The starting design was a 74-residue minibinder modelled against a bacterial ribose-5-phosphate isomerase. All effects on binding described here were predicted by computation, as were the structures, and none was measured.

Target sequence: MIKYSKIFIACDHAGLELKNFLIKSNPKIKFEDLGTNTDESVDYPDFADRVAEKVSQDQHSYGVLVCGSGQGMAMRANKYQNIRAALTWSEEVAKLSRQHNNANILVFGGRLTDHKLASNMLNVFFSTEFEGGRHARRVEKVGSKPKC

Starting binder sequence: MTREEVRAKLRKVEVPEEDIQEIVEIVMKEALESADEDQSVLPPLELENARLIVDLTKEDGKVTFNASLRRYNQ

Backbone model:
Amino acid sequence: MIKYSKIFIACDHAGLELKNFLIKSNPKIKFEDLGTNTDESVDYPDFADRVAEKVSQDQHSYGVLVCGSGQGMAMRANKYQNIRAALTWSEEVAKLSRQHNNANILVFGGRLTDHKLASNMLNVFFSTEFEGGRHARRVEKVGSKPKC
Amino acid sequence: MTREEVRAKLRKVEVPEEDIQEIVEIVMKEALESADEDQSVLPPLELENARLIVDLTKEDGKVTFNASLRRYNQ
């Protein structure tokens, strides 16, 4: 049976408005929302972990993470060996993250990213396929365990 | 956009024949439910050894279907 890729989404309190906008504006995407869902202050690494763990366990899934600048979410998610989280700020960056880097988690800075632009970047991300070829070897190196 | 047009495009990108009928039904359902003028992006469709990206674009009441298939590396 054919099914859609699962798409997990999470944010900290600084990303809540953008997360909710992305969910509402993209009704054909059935996001699995992993929080947060209140404006109370939370620790963004906890929510990066929720998404990164799900995506690490399912090669047919993707994630979306939103915090204030996106930096911390991207840094934390990228601690997971099978995760390639892409901090994005333009449609071209979102495209290349899929096309060249096989990114499986899309990251936005919720305080720094225009909502419409973020929705466009999300659409580009999910409509762009990994090119493979010479990029596959380099992506494999990114995912390999470094010496230290 | 007709079922035959969708089938032809799926065959052109080498979607496995056993998957075509189910994908056609998914695409036709989504095309009918797409009422807006904006591009509707669907999540990728997961096949046994491949991922299919489906793009439905609605302009001036006309629906255009595009697809690309990427096989997973073994």

The binder's second helix and first strand gathered around target Ile2, and the strand paired with the backbone of target Lys3. The loop between them lay across target Tyr4, Ile7, Lys28 and Ile29. Farther along, binder Arg51, Ile53 and Arg70 met target Glu129.

## Trial 1: E46V

Glu46, in the binder's first strand, made the backbone pairing with target Lys3 and hydrogen-bonded to target Ser5 and His60. With E46V, the design ranked far lower than the start. It could not be placed reliably on the target. Losing the side-chain hydrogen bonds may have mattered in this sequence, but the cause remained uncertain.

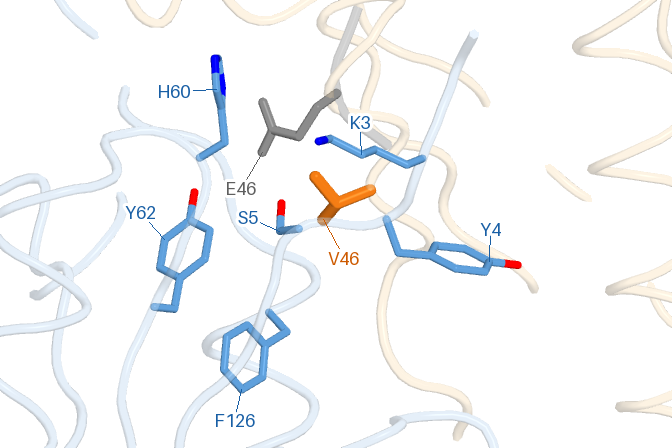
E46V laid onto the starting pose, with the old side chain gray, the new one orange, and target residues including Lys3, Ser5 and His60 blue. Dashes in these pictures mark polar contacts in a single prediction; the description keeps to bonds found in a majority of the models.

## Trial 2: E22W

E22W replaced a second-helix glutamate that touched target Met1 and Ile2 and hydrogen-bonded to the latter's backbone. Predicted binding was far weaker, and no dependable complex emerged. A bulky indole probably could not stand in for the carboxylate as a hydrogen-bond acceptor.

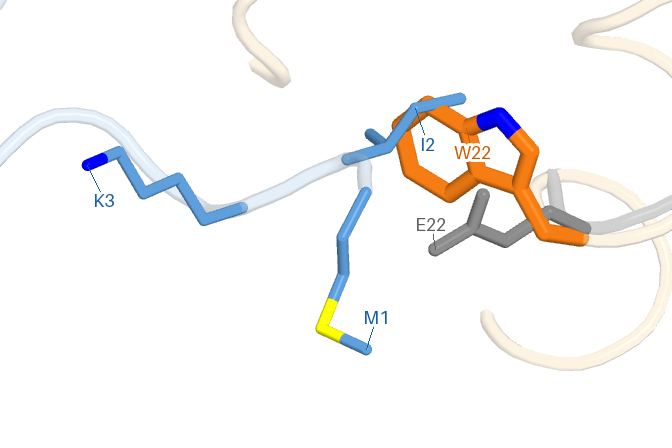
E22W overlaid on the starting pose beside target Met1, Ile2 and Lys3.

## Trial 3: S40V

Binder Ser40, a loop residue resting against target Lys28, became valine in S40V. The variant outperformed the start in silico and became the parent sequence, the base for further mutations. Val40 still met Lys28, which gained packing from binder Glu30 and a salt bridge from binder Glu33. Binder Gln39 also gained a hydrogen bond to target Asn123. The branched valine may have restricted the loop in a way that positioned its neighbours.

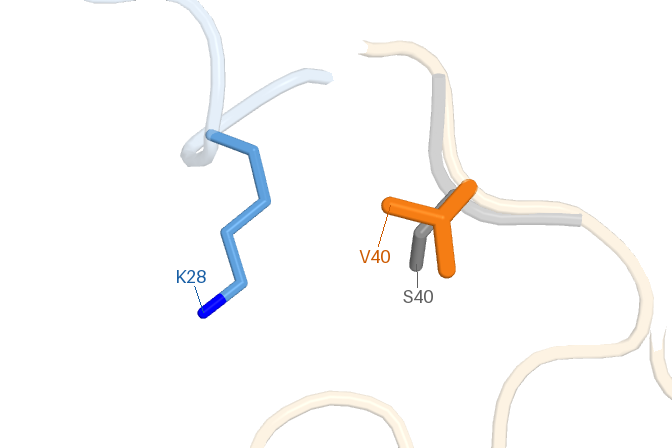
S40V next to target Lys28.

## Trial 4: D36E

D36E lengthened an acidic binder loop residue that had no lasting contact with the target. The ranking was essentially unchanged, and the parent sequence was kept. Glu36 also stayed clear of the target, which likely explains the small effect.

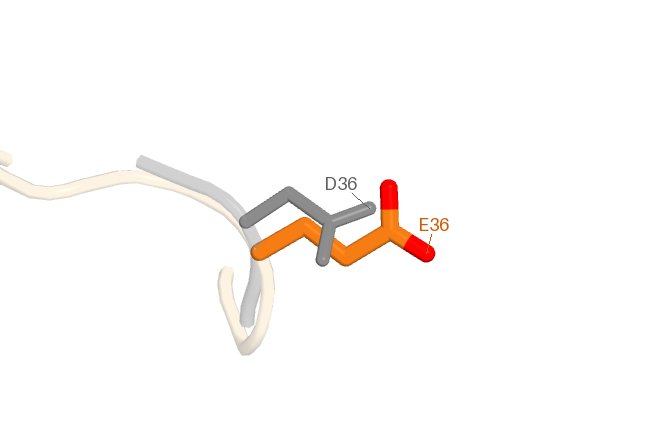
D36E, with no target residue near enough to draw.

## Trial 5: V41K

In the binder loop, Val41 lay against target Ile29 and Asn123. The modelled interaction got weaker with V41K. Lysine kept the Asn123 contact but lost Ile29, and binder Gln39 let go of Asn123, although binder Pro44 gained contact with target Ser5. A flexible, charged side chain was probably a poorer partner for the nonpolar Ile29.

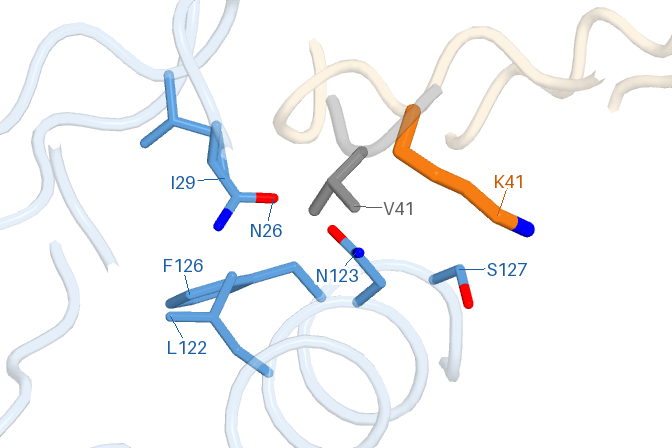
V41K among target Asn26, Ile29, Asn123 and Phe126.

## Trial 6: P43F

P43F changed the binder loop proline that nestled among target Tyr4, Ile7 and Ile29. This variant underperformed the parent sequence in silico by a wide margin, with no trustworthy placement. Phenylalanine is hydrophobic too, so excess bulk or the loss of proline's backbone constraint seemed the likely cause.

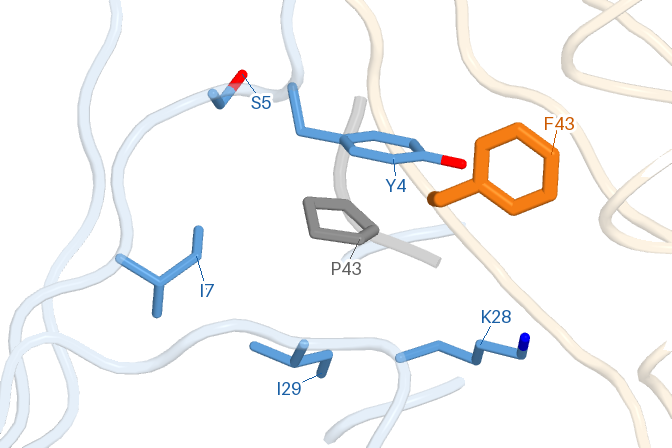
P43F superimposed on the parent's pose near target Tyr4, Ile7 and Ile29.

## Trial 7: I26K

Ile26 was one of the binder's second-helix residues surrounding target Ile2. After I26K, predicted binding was much weaker, and the binder's position was unresolved. The mutation presumably put a charge where Ile2 needed nonpolar cover.

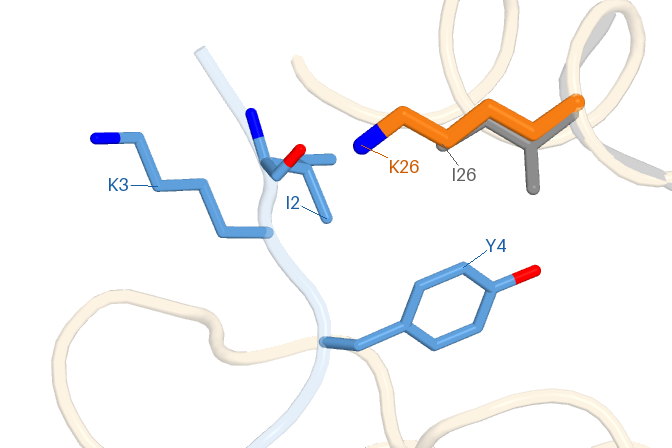
I26K laid onto the parent's pose by target Ile2, Lys3 and Tyr4.

## Trial 8: I53L

On the binder's second strand, Ile53 contacted target Ser127, Thr128 and Glu129. Exchanging it for its isomer, I53L, left the design ranking far lower. Leucine touched the same residues and binder Pro44 gained contact with target Ser5, but binder Arg51 lost its salt bridge to Glu129. Isoleucine's branching suits strands and may have supported that pairing, though the contacts only partly explain so large a drop.

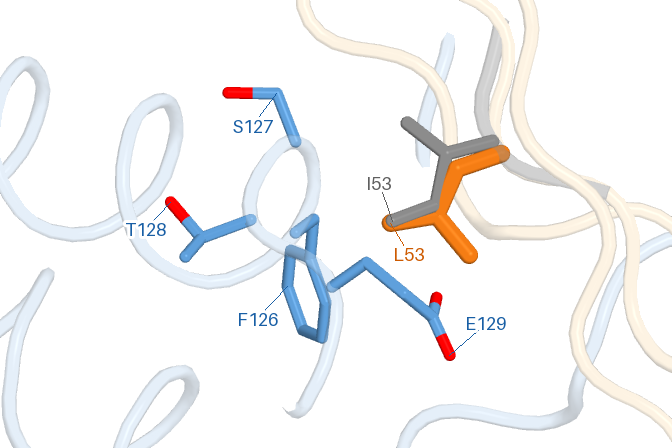
I53L against target Phe126, Ser127, Thr128 and Glu129.

## Trial 9: I23V

I23V shortened another second-helix residue in contact with target Ile2. Predicted binding stayed about level, and the mutation was not carried forward. Val23 only grazed Ile2, and binder Gln39 lost its contacts with target Asn123. The remaining residues around Ile2 may have covered it well enough.

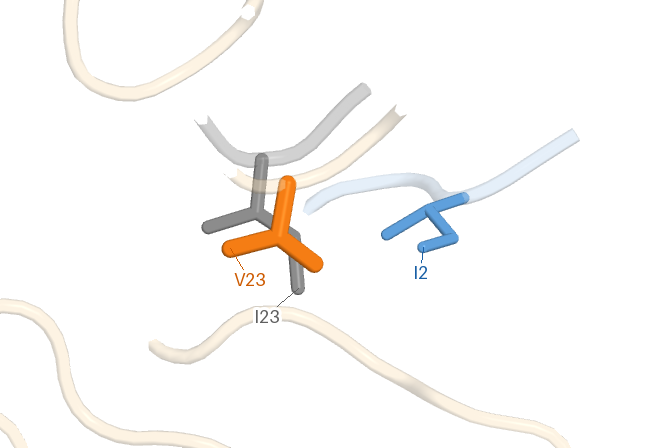
I23V beside target Ile2.

## Trial 10: Q39Y

Binder loop residue Gln39 both touched and hydrogen-bonded to target Asn123. Q39Y underperformed the parent sequence in silico. Tyrosine stayed against Asn123 without the hydrogen bond, while binder Pro44 gained contact with target Ser5. The amide may suit Asn123 better, but the same bond had disappeared at no clear cost with I23V, so its loss was probably not the whole reason.

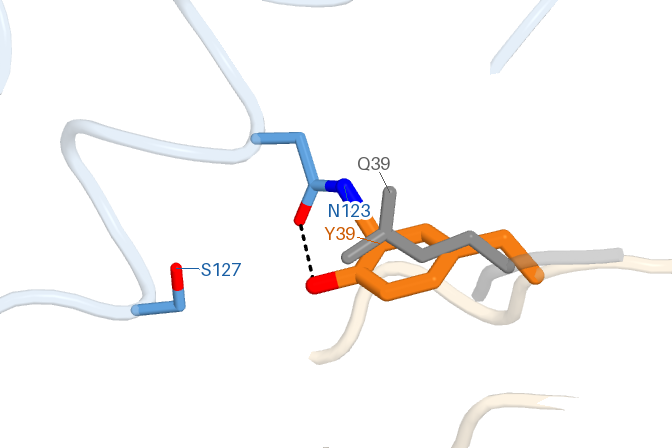
Q39Y near target Asn123 and Ser127.

## Trial 11: L45Y

Leu45, in the binder's first strand, leaned on target Ile2 and Tyr4. L45Y made the modelled interaction far weaker and left no convincing arrangement of the two chains. The space probably could not take a longer aromatic side chain with a polar tip.

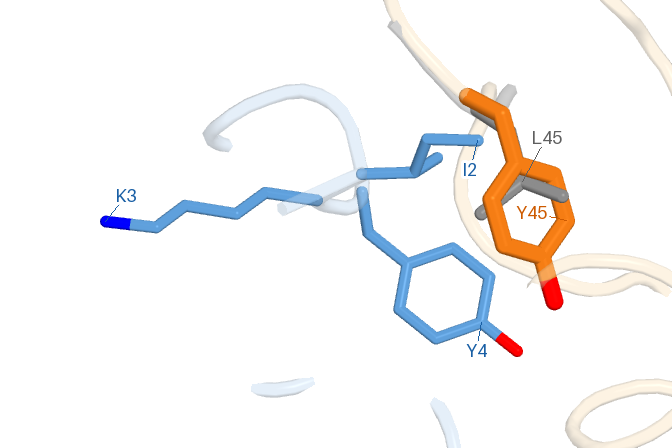
L45Y overlaid on the parent's pose with target Ile2, Lys3 and Tyr4.

## Trial 12: E22R

E22R reversed the charge of binder Glu22, which lay against target Met1 and Ile2 and bonded to the Ile2 backbone. The variant ranked much lower and could not be positioned with confidence. Like tryptophan, arginine is larger than glutamate and lacks its acceptor oxygens, which suggested that the fit and hydrogen bond of Glu22 mattered.

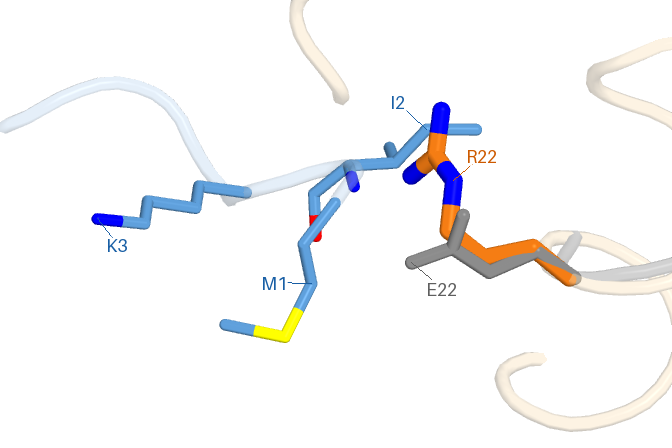
E22R superimposed on the parent's pose near target Met1, Ile2 and Lys3.

## Trial 13: E46V

E46V was now made in the parent sequence carrying S40V, where Glu46 still bonded to target Lys3, Ser5 and His60. Predicted binding was stronger, and the double mutant became the parent sequence. Val46 kept the backbone pairing with Lys3 and touched Ser5 and His60 without hydrogen-bonding to them, while binder Arg51 gained packing against target Glu129.

Only S40V distinguished this trial from the first, so the effect of E46V depended on it. Perhaps a better-anchored loop made the glutamate's hydrogen bonds dispensable and let valine's preference for strands pay off.

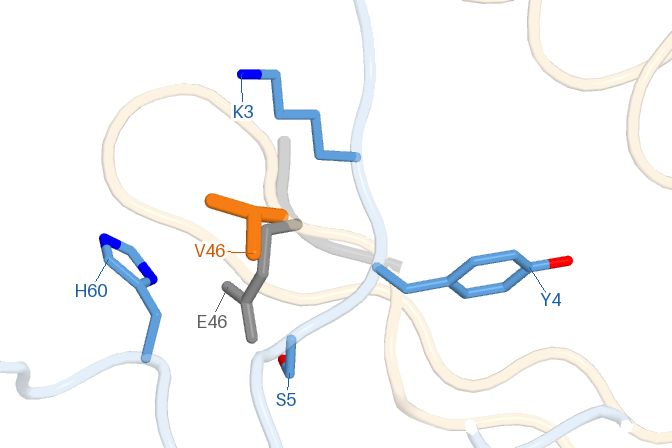
E46V alongside target Lys3, Tyr4, Ser5 and His60.

## Trial 14: S34L

Ser34, in the binder's second helix, only brushed target Lys28. With S34L, the modelled interaction became much weaker. Leucine found no stable target contact. Binder Gln39 lost its hydrogen bond to target Asn123, binder Val41 shifted from target Ile29 to Ser127, and binder Leu42 left Lys28. The larger side chain seemed to act indirectly, by disturbing the adjoining loop.

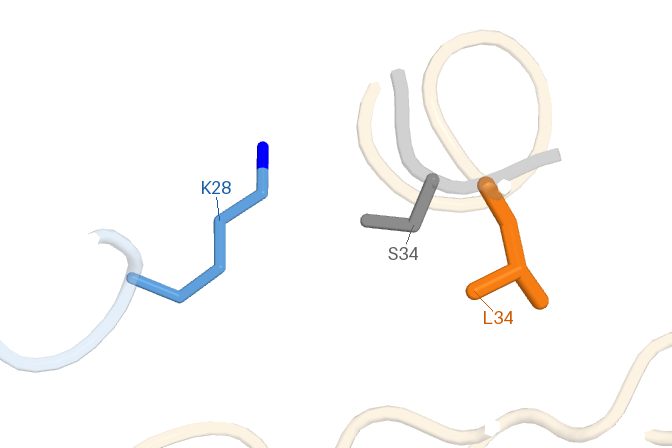
S34L near target Lys28.

## Trial 15: A50G

A50G removed a methyl group in the binder's second strand that made marginal contact with target His60. The design ranked lower than the parent sequence. Gly50 had no persistent target contact, and binder Arg51 lost its packing against target Glu129, although binder Arg70 gained a hydrogen bond to the backbone of target Glu131. Glycine may have loosened the strand.

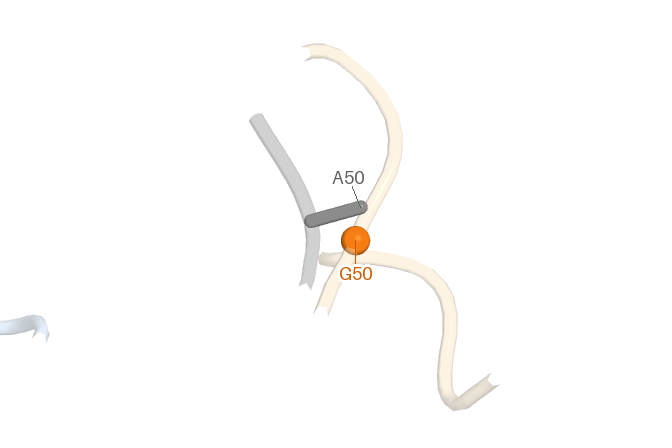
A50G, with no target residue within drawing range.

## Trial 16: N49E

N49E added a negative charge at a binder loop position that did not steadily touch the target. It performed about as well as the parent sequence in silico and was not adopted. Glu49 likewise stayed off the interface. Binder Tyr72 lost its hydrogen bond to target His60, apparently at little cost.

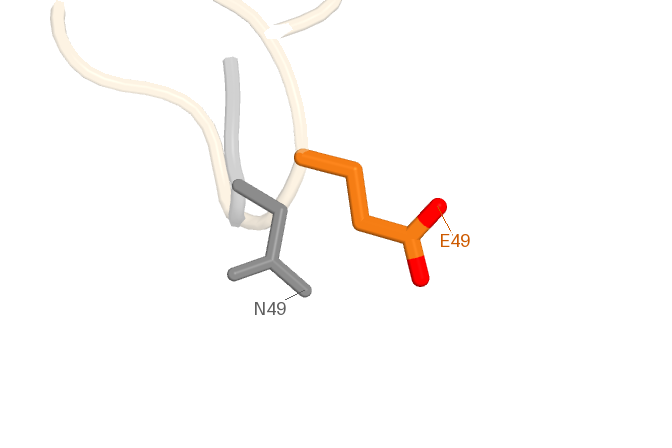
N49E, with no target residue close enough to show.

## Trial 17: P43Q

P43Q put a flexible, polar residue at binder Pro43, which sat against target Tyr4, Ile7 and Ile29. Predicted binding was far weaker, with no reliable bound arrangement. Since phenylalanine had fared similarly, the site probably depended on proline's compact, rigid ring.

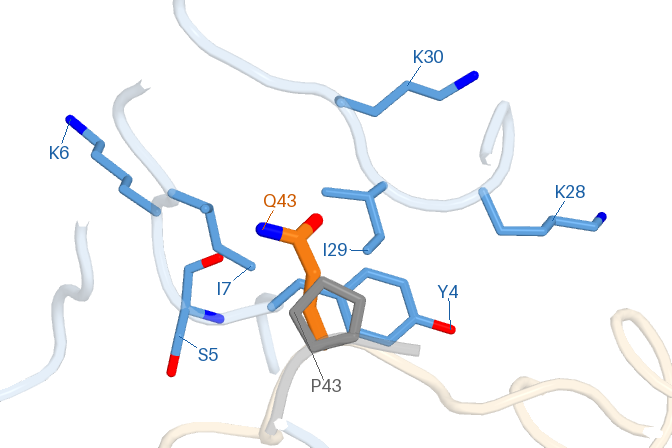
P43Q laid onto the parent's pose among target Tyr4, Ile7, Lys28 and Ile29.

## The final design and what the target wants

The best design carried S40V and E46V. It ranked far higher than the start, and its interface was predicted with confidence.

Final binder sequence: MTREEVRAKLRKVEVPEEDIQEIVEIVMKEALESADEDQVVLPPLVLENARLIVDLTKEDGKVTFNASLRRYNQ

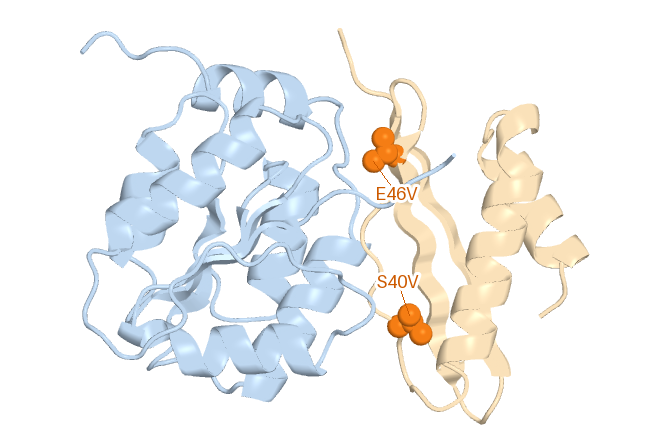
The whole final complex, with the target pale blue, the binder pale orange, and the S40V and E46V side chains as orange spheres.

The predictions favored a close fit around the target's N-terminal segment. On the binder, this meant Glu22 to bond with the backbone of target Ile2, aliphatic Ile26 and Leu45 to cover its side chain, and Pro43 against target Tyr4, Ile7 and Ile29. They also favored branched, nonpolar binder residues along the loop and strands: Val40, Val41, Ile53 and, once Val40 was present, Val46. Binder Gln39 was preferred to tyrosine beside target Asn123.

The models disfavored added bulk at binder positions 22, 34, 43 and 45, lysine at 26 or 41, leucine at 53 and glycine at 50. They tolerated valine at 23 and glutamate at the noncontacting positions 36 and 49, but none of these offered a predicted gain.